# Redesigning a nanobody against an Aspergillus lectin domain

A tryptophan in a surface loop, with another close by on either side in the sequence, is the landmark of this site on a jacalin-type lectin domain-containing protein from Aspergillus. The binder is a 120-residue nanobody, numbered sequentially rather than by an antibody scheme. The structures and binding effects described here may be plausible, but all are computed and none is measured.

Target sequence: MSDPEPIPRPERDLVKNNRVGSRGGNPHEILGKRVVKLAAMKKRFLQNPVNYAITGIEITTDSTTEKYGDWNSGPESTETSQITFGEDERVTEFVIWAWDWVDSIQIKTSKQQWHFGGTGGAARKQDIGTGKLVGFDLSAGYRLDSLGSIFERP

Starting nanobody: QVKLQQSGGGLVQPGGSLRLSCAASESIAGRRIVGWYRQAPGNQRELVATINDFGDTFYADSVKGRFTISRDNAKNTVYLQMNNLEPGDTAVYYCNLVRFRGHYDPEQYWGQGTQVTVSS

A model of the two together, with the target as the first chain:
């Protein structure tokens, strides 16, 4: 049984983006010294046309790894992807597409680009502060209902 | 209105190859899912392959490893490369474009169809 997420330090100077998406699902916050890895699962919603939505997100910080949402994989119609951040790697762009839930997430850094999810939603560009990603505010149930990124403030 | 103009198709021997093309009257980049369906006599129209704006592809089990969907956004054109064709691939093939305005409000457009016949 792992320890719960460390209590956030109240004096840290953070950029906390508002969650984009809906207020459905259960709310969560995860915060660390840095986010090391972000993984996501998408599931096929529609058969005709074939379309996907993000159902689960897994966030690894320097101290903990937490899964949110629906990570039940089937042999078909599910896909996963992840992005891993080096210690000196900085985010240069973070965009979330969402409407009633999170459709896709795009991250560009000094070293790589990652864009994963389904087609749909409206783009919501995140304030990336210094570019150091330290956490997320989110809500999830049977899908990822909303997501907001947390960065160090300049 | 989006218009989809198909080309390619025809008669080919088993084991042969064909490439289908579908040119759209507007951009196929961003928030679109494009694909190919087919309908053989006596059957319902069935999904063959799709490609979305992320480059994710989906293939029906019956065509995996033999068919490849691709797109050229500069030409607003979707392609289906069909290799190792079998008599069971004989059908009218339809190009499809889906444009999303939200989660559950897709606009669908269809090409005119092109016959593919695989026979010895």
């Amino acid at each position: 049984m792992s320890d719960p997420e460390p209590i956030p330090r109240p004096e840290r100077d953070l950029v906390k983006n508002n969650r984009v998406g809906s207020r459905g699902g259960n709310p969560h916050e995860i915060l660390g010294k840095r986010v090391v890895k972000l993984a996501a699962m998408k599931k096929r919603f529609l058969q005709n046309p074939v379309n996907y939505a993000i159902t689960g997100i897994e966030i690894t910080t320097d101290s903990t790894t937490e899964k949110y949402g629906d990570w039940n994989s089937g042999p078909e119609s599910t896909e996963t992807s992840q992005i891993t951040f080096g210690e000196d790697e900085r985010v240069t762009e973070f965009v979330i597409w969402a409407w009633d839930w999170v459709d896709s997430i795009q991250i560009k850094t000094s070293k790589q680009q990652w864009h994963f999810g389904g087609t749909g939603g409206a783009a919501r560009k995140q304030d990336i502060g210094t570019g150091k990603l330290v956490g997320f505010d989110l809500s999830a149930g049977y899908r990822l209902d909303s997501l907001g990124s947390i960065f160090e403030r300049p | 209105q989006v218009k989809l103009q198909q080309s390619g198709g025809g008669l080919v021997q088993p084991g042969g190859s064909l490439r289908l093309s579908c040119a759209a009257s507007e951009s196929i980049a961003g928030r679109r899912i494009v694909g190919w369906y087919r309908q053989a006599p006596g059957n319902q129209r069935e999904l063959v392959a799709t490609i979305n704006d992320f480059g994710d592809t989906f293939y029906a089990d019956s065509v995996k490893g033999r068919f490849t969907i691709s797109r050229d956004n500069a030409k607003n054109t979707v392609y289906l490369q069909m290799n190792n064709l079998e008599p069971g691939d004989t059908a009218v093939y339809y190009c499809n474009l889906v444009r999303f305005r939200g989660h559950y409000d897709p606009e669908q457009y269809w090409g005119q169809g092109t016959q593919v016949t695989v026979s010895s």

The starting design has no reliably modelled position on the target. Each variant makes replacements in the running best and is compared with it.

## p.Phe54Leu and p.His103Glu

What follows from leucine at 54 in CDR2 and glutamate at 103 in CDR3? Predicted binding is weaker. The pair removes two rings and adds a negative charge, but neither design docks convincingly, so contacts cannot assign the blame.

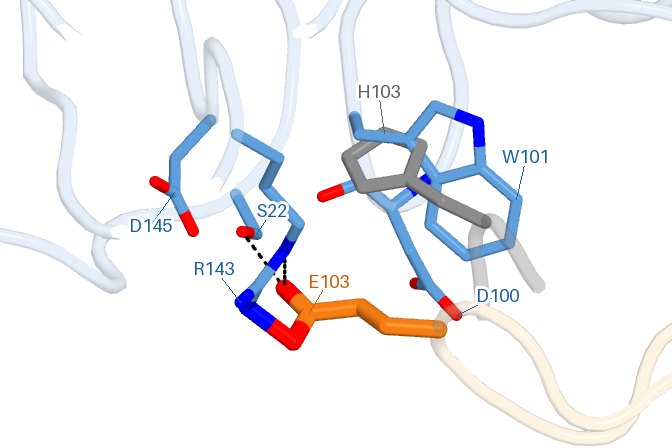
The p.His103Glu site near target Asp100, Trp101 and Arg143, with the old binder laid onto the new pose (old side chain gray, new orange, target blue). The close-ups each come from a single predicted structure, whose polar contacts are dashed; the description keeps to bonds found in a majority of the models.

## p.Asp56Gly

Does CDR2 benefit from shedding an acidic side chain? The variant underperforms in silico. Glycine adds backbone freedom, but with both placements uncertain, the cause is unclear.

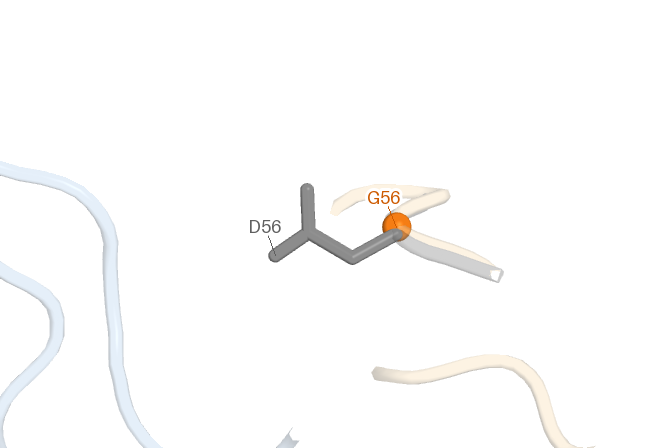
The p.Asp56Gly site, old binder laid onto the new pose, with no target residue near enough to draw.

## p.Phe54Met

Can flexible methionine stand in for the CDR2 phenylalanine? Predicted binding weakens, again without a trustworthy pose to explain it. The starting design remains the running best.

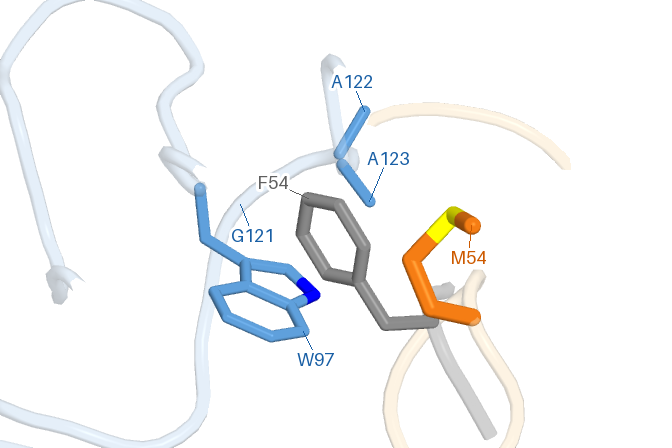
The p.Phe54Met site near target Trp97 and Gly121 to Ala123, with the old binder laid onto the new pose.

## p.Gly30Asp and p.Ile33Val

How does CDR1 respond to an added acid and a smaller branched side chain? This variant outperforms the start by a wide margin in silico, and both replacements are carried forward. A credible complex emerges, with binder Val33 against target Thr119 and binder Asp30 making no consistent contact. Valine may fit better, or aspartate may shape the loop; their effects cannot be separated.

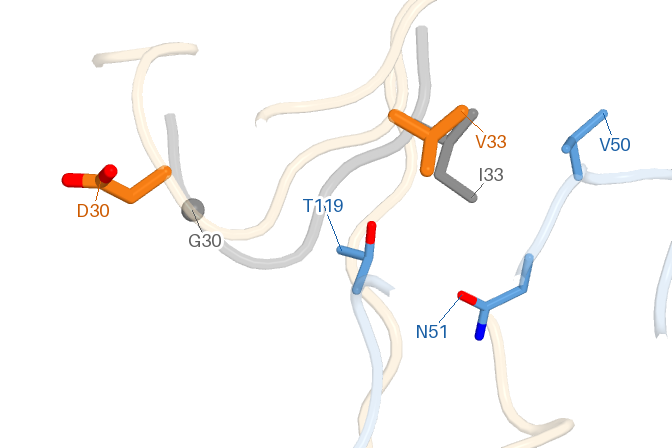
The p.Ile33Val and p.Gly30Asp replacements, with target Val50, Asn51 and Thr119.

## p.Asp56Gly with the revised CDR1

What does glycine at 56 do in this setting? Predicted binding is much weaker. Binder Asp56 forms a salt bridge with target Lys42 and rests against target Tyr52, though near the like-charged target Glu79. With glycine the pose becomes unreliable, suggesting that aspartate helps steady this particular design.

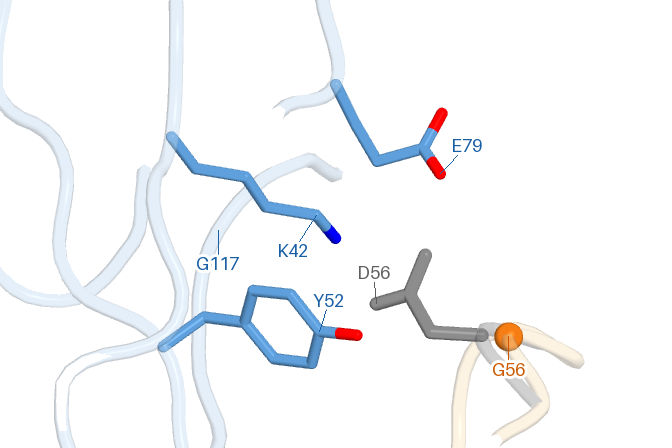
The p.Asp56Gly variant laid onto the earlier pose, near target Lys42, Tyr52 and Glu79.

## p.Arg32Ser and p.Phe58Thr

What if small polar residues take over at 32 in CDR1 and 58 in CDR2? The variant underperforms badly in silico and has no dependable placement. Binder Arg32 only grazes target Thr119, whereas binder Phe58 lies against target Arg44 and Val50. Losing the ring is the likelier cause, though neither replacement is tested alone.

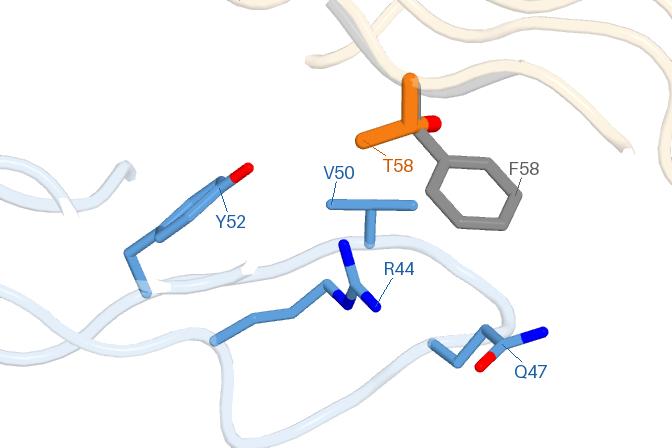
The p.Phe58Thr site near target Arg44, Val50 and Tyr52, with the variant laid onto the earlier pose.

## p.Pro106Tyr

How does tyrosine compare with proline in CDR3? Predicted binding is stronger, and this becomes the running best. Proline touches target Pro49; tyrosine also reaches target Leu46, plausibly covering more of this hydrophobic patch.

Other contacts shift too. Binder His103 gains a hydrogen bond to target Asp100, and binder Phe54 trades target Ser104 for Trp97. Binder Arg31 loses hydrogen bonds to target Ser104 and the Gly118 backbone.

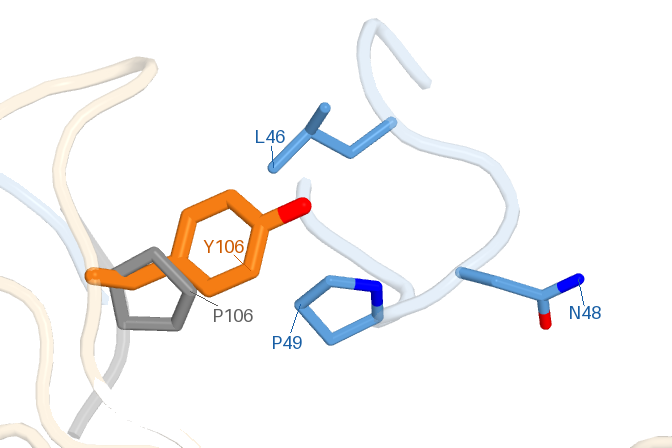
The p.Pro106Tyr replacement beside target Leu46, Asn48 and Pro49.

## p.Arg31Leu

Can leucine do the job of this CDR1 arginine? The variant falls far behind in silico. Arginine lies against target Gly120, while leucine finds no steady partner. Binder Arg32 and Asn52 gain contact with target Thr119 as binder Phe100 loses it. A long, polar side chain probably suits the exposed backbone of this glycine-rich target loop better.

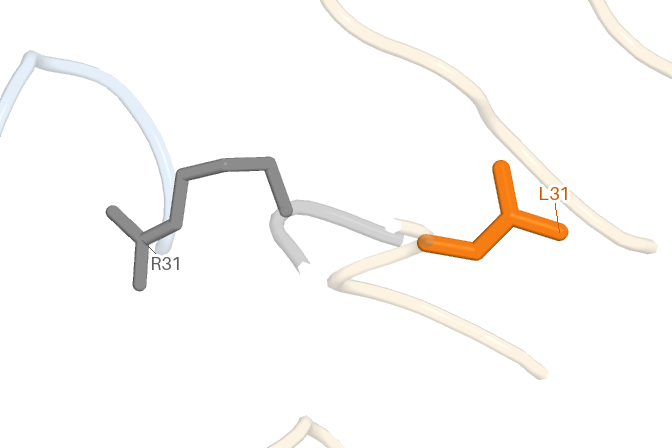
The p.Arg31Leu site, old binder laid onto the new pose, with no target residue in drawing range.

## p.Gly102Ala

Does an extra methyl group in CDR3 matter? Predicted binding is essentially unchanged, so glycine stays. Both residues merely brush target Trp99, suggesting that the methyl adds little useful surface.

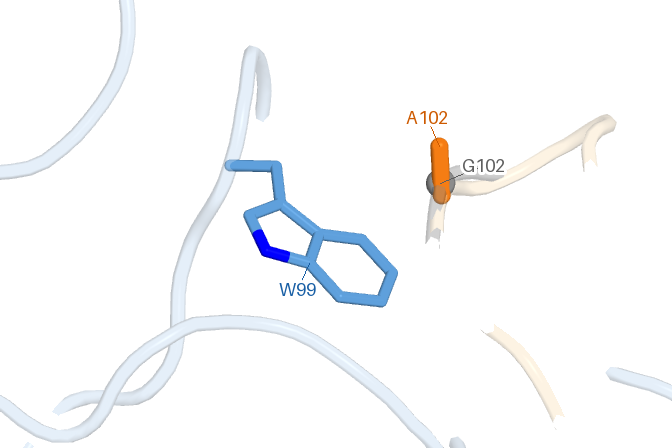
The p.Gly102Ala replacement near target Trp99.

## p.Thr50Trp and p.Val98Ile

What does more bulk at 50 in CDR2 and 98 in CDR3 bring? The pair underperforms in silico. Threonine skims target Val50, and tryptophan only skims target Val50 and Tyr52. Isoleucine meets target Pro49 just as valine does. Binder Phe58 loses its contact with target Arg44, so the bulk may disturb existing packing.

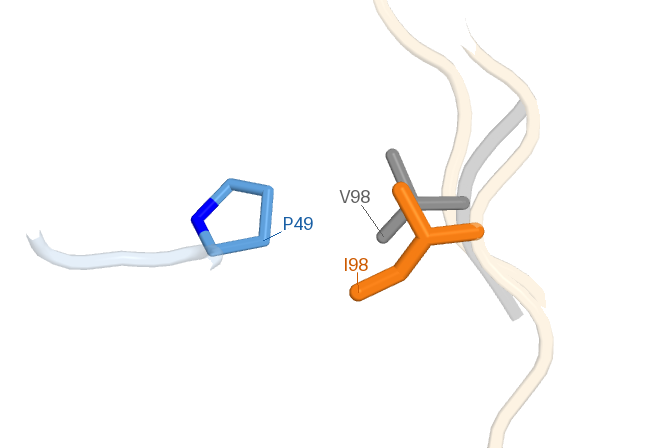
The p.Val98Ile replacement beside target Pro49.

## p.Phe54Glu

How does a carboxylate fare in place of the CDR2 ring? Predicted binding drops sharply. Phenylalanine rests against target Trp97 and His115, and glutamate keeps only the histidine. New contacts from binder Phe100 to target Trp99 and binder His103 to target Asp100 do not compensate. This aromatic patch seems to prefer a ring to a charge.

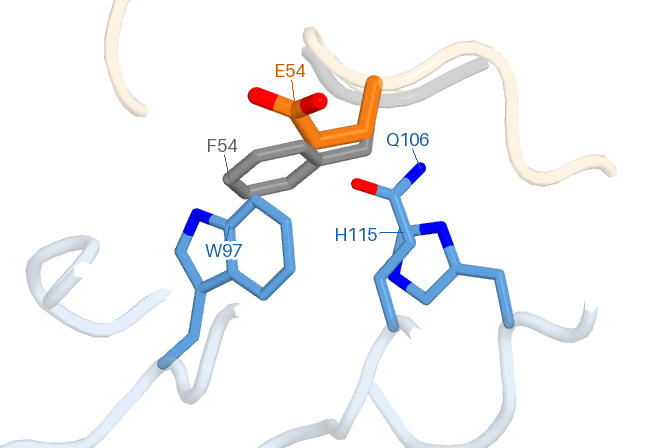
The p.Phe54Glu site near target Trp97, Gln106 and His115, with the old binder laid onto the new pose.

## p.Phe54Tyr

What does a hydroxyl on that ring change? The variant strongly outperforms the running best in silico and takes its place. Tyrosine gives up target Trp97 but keeps His115, adds Ser104 and Gly118, and hydrogen-bonds to the backbone of target Gly117 and Gly118. Binder Asn52 now packs against target Thr119, and binder Asp56 regains its salt bridge to target Lys42. A ring with a polar tip apparently satisfies both side chains and backbone here.

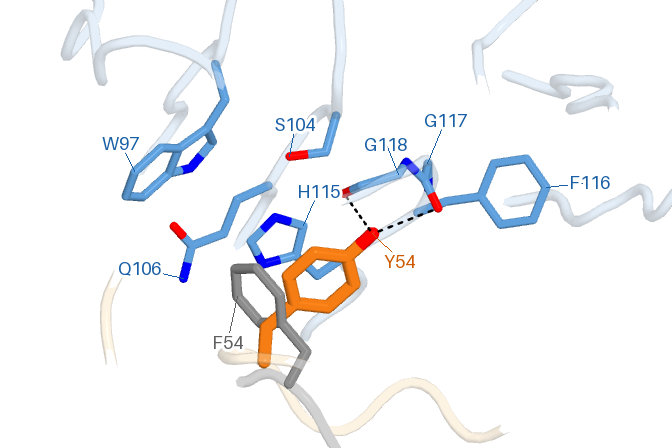
The p.Phe54Tyr replacement among target Trp97, Ser104, His115, Gly117 and Gly118.

## p.Asp56Thr and p.Val98Ile

What happens with threonine at 56 and isoleucine at 98? Predicted binding is far weaker. Threonine forfeits the salt bridge to target Lys42 and only grazes target His115 and Gly117 to Thr119. Isoleucine still meets target Pro49. Binder Arg31 loses its hydrogen bond to the target Gly121 backbone, and binder Tyr104 leaves target Leu46. Either replacement could be responsible.

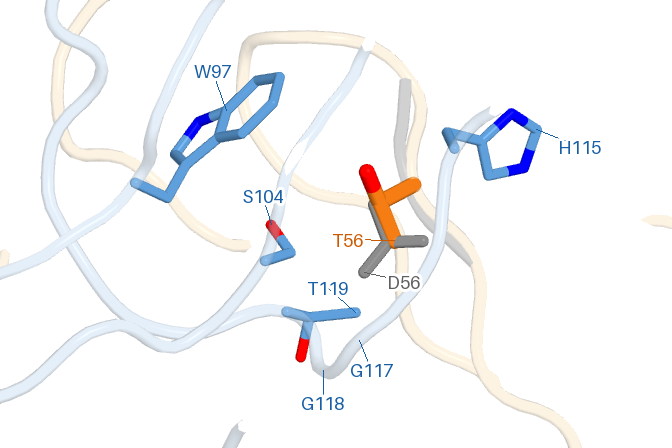
The p.Asp56Thr site near target His115 and Gly117 to Thr119, with the old binder laid onto the new pose.

## p.Arg101Val

Does this CDR3 position need its positive charge? The variant performs about equally in silico and is not kept. Arginine and valine both make only glancing contact with target Trp99, which may explain the tolerance.

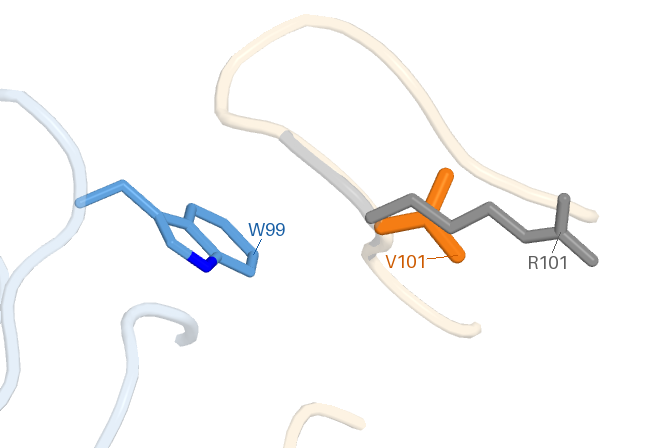
The p.Arg101Val replacement near target Trp99.

## p.Ala29Ser

What does a hydroxyl add at 29 in CDR1? Predicted binding holds level, and alanine stays. Neither residue consistently reaches the target.

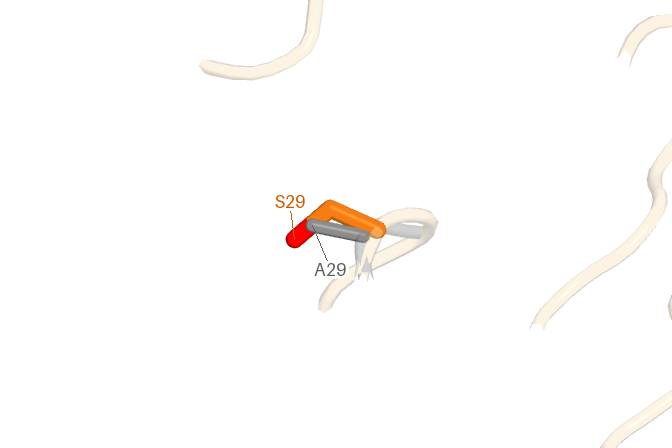
The p.Ala29Ser replacement, with no target residue close enough to show.

## p.Asp56Gly alongside Tyr54 and Tyr106

How does glycine at 56 fare with these tyrosines present? Predicted binding is about the same, and aspartate is retained. Glycine makes no steady contact, giving up both the attraction to target Lys42 and the repulsion from target Glu79. Binder Leu47 gains contact with target Val50, while binder Phe100 loses target Trp99. The tyrosines may now hold the pose well enough to make the salt bridge dispensable.

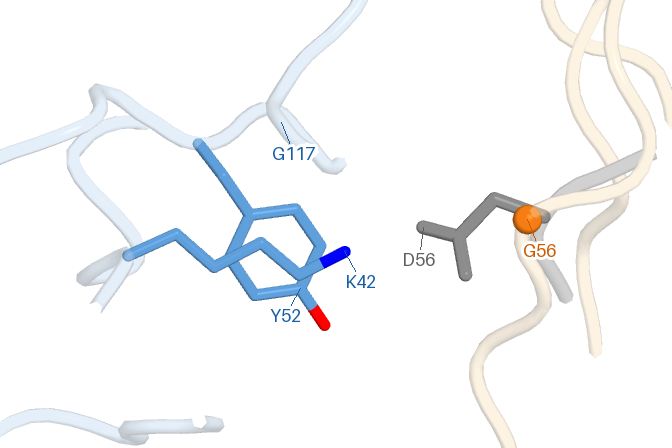
The p.Asp56Gly replacement near target Lys42, Tyr52 and Gly117.

## What the predictions favor

The overall best carries p.Gly30Asp, p.Ile33Val, p.Phe54Tyr and p.Pro106Tyr. It far outperforms the start in silico and has a confidently modelled interface.

Final nanobody: QVKLQQSGGGLVQPGGSLRLSCAASESIADRRVVGWYRQAPGNQRELVATINDYGDTFYADSVKGRFTISRDNAKNTVYLQMNNLEPGDTAVYYCNLVRFRGHYDYEQYWGQGTQVTVSS

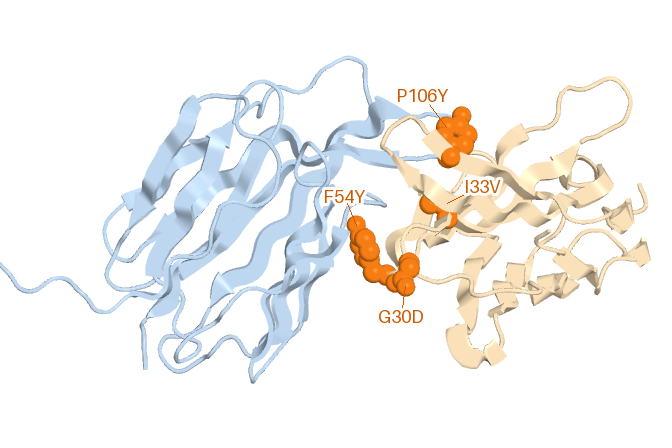
The final complex, target pale blue and binder pale orange, with side chains changed from the start as orange spheres.

Along target Gly117 to Gly121, the predictions favor side chains that hydrogen-bond to backbone: tyrosine at binder 54 and arginine at 31. Binder Val33 and Asn52 meet target Thr119.

Around target Phe45, Leu46, Pro49 and Val50, they favor aromatic and hydrophobic cover, from tyrosine at binder 106 together with Phe58, Val98, Phe100 and Tyr104. Binder His103 lies against target Trp99 and hydrogen-bonds to target Asp100, Trp101 and Asp103. Apart from 106, these positions are never changed alone, so their roles rest mainly on the modelled contacts.

Binder positions 29, 101 and 102 tolerate the replacements tried, while the value of Asp56 depends on the surrounding design. The predictions argue against non-aromatic residues at 54 and leucine at 31, and urge caution about removing the ring at 58 or adding bulk at 50 and 98.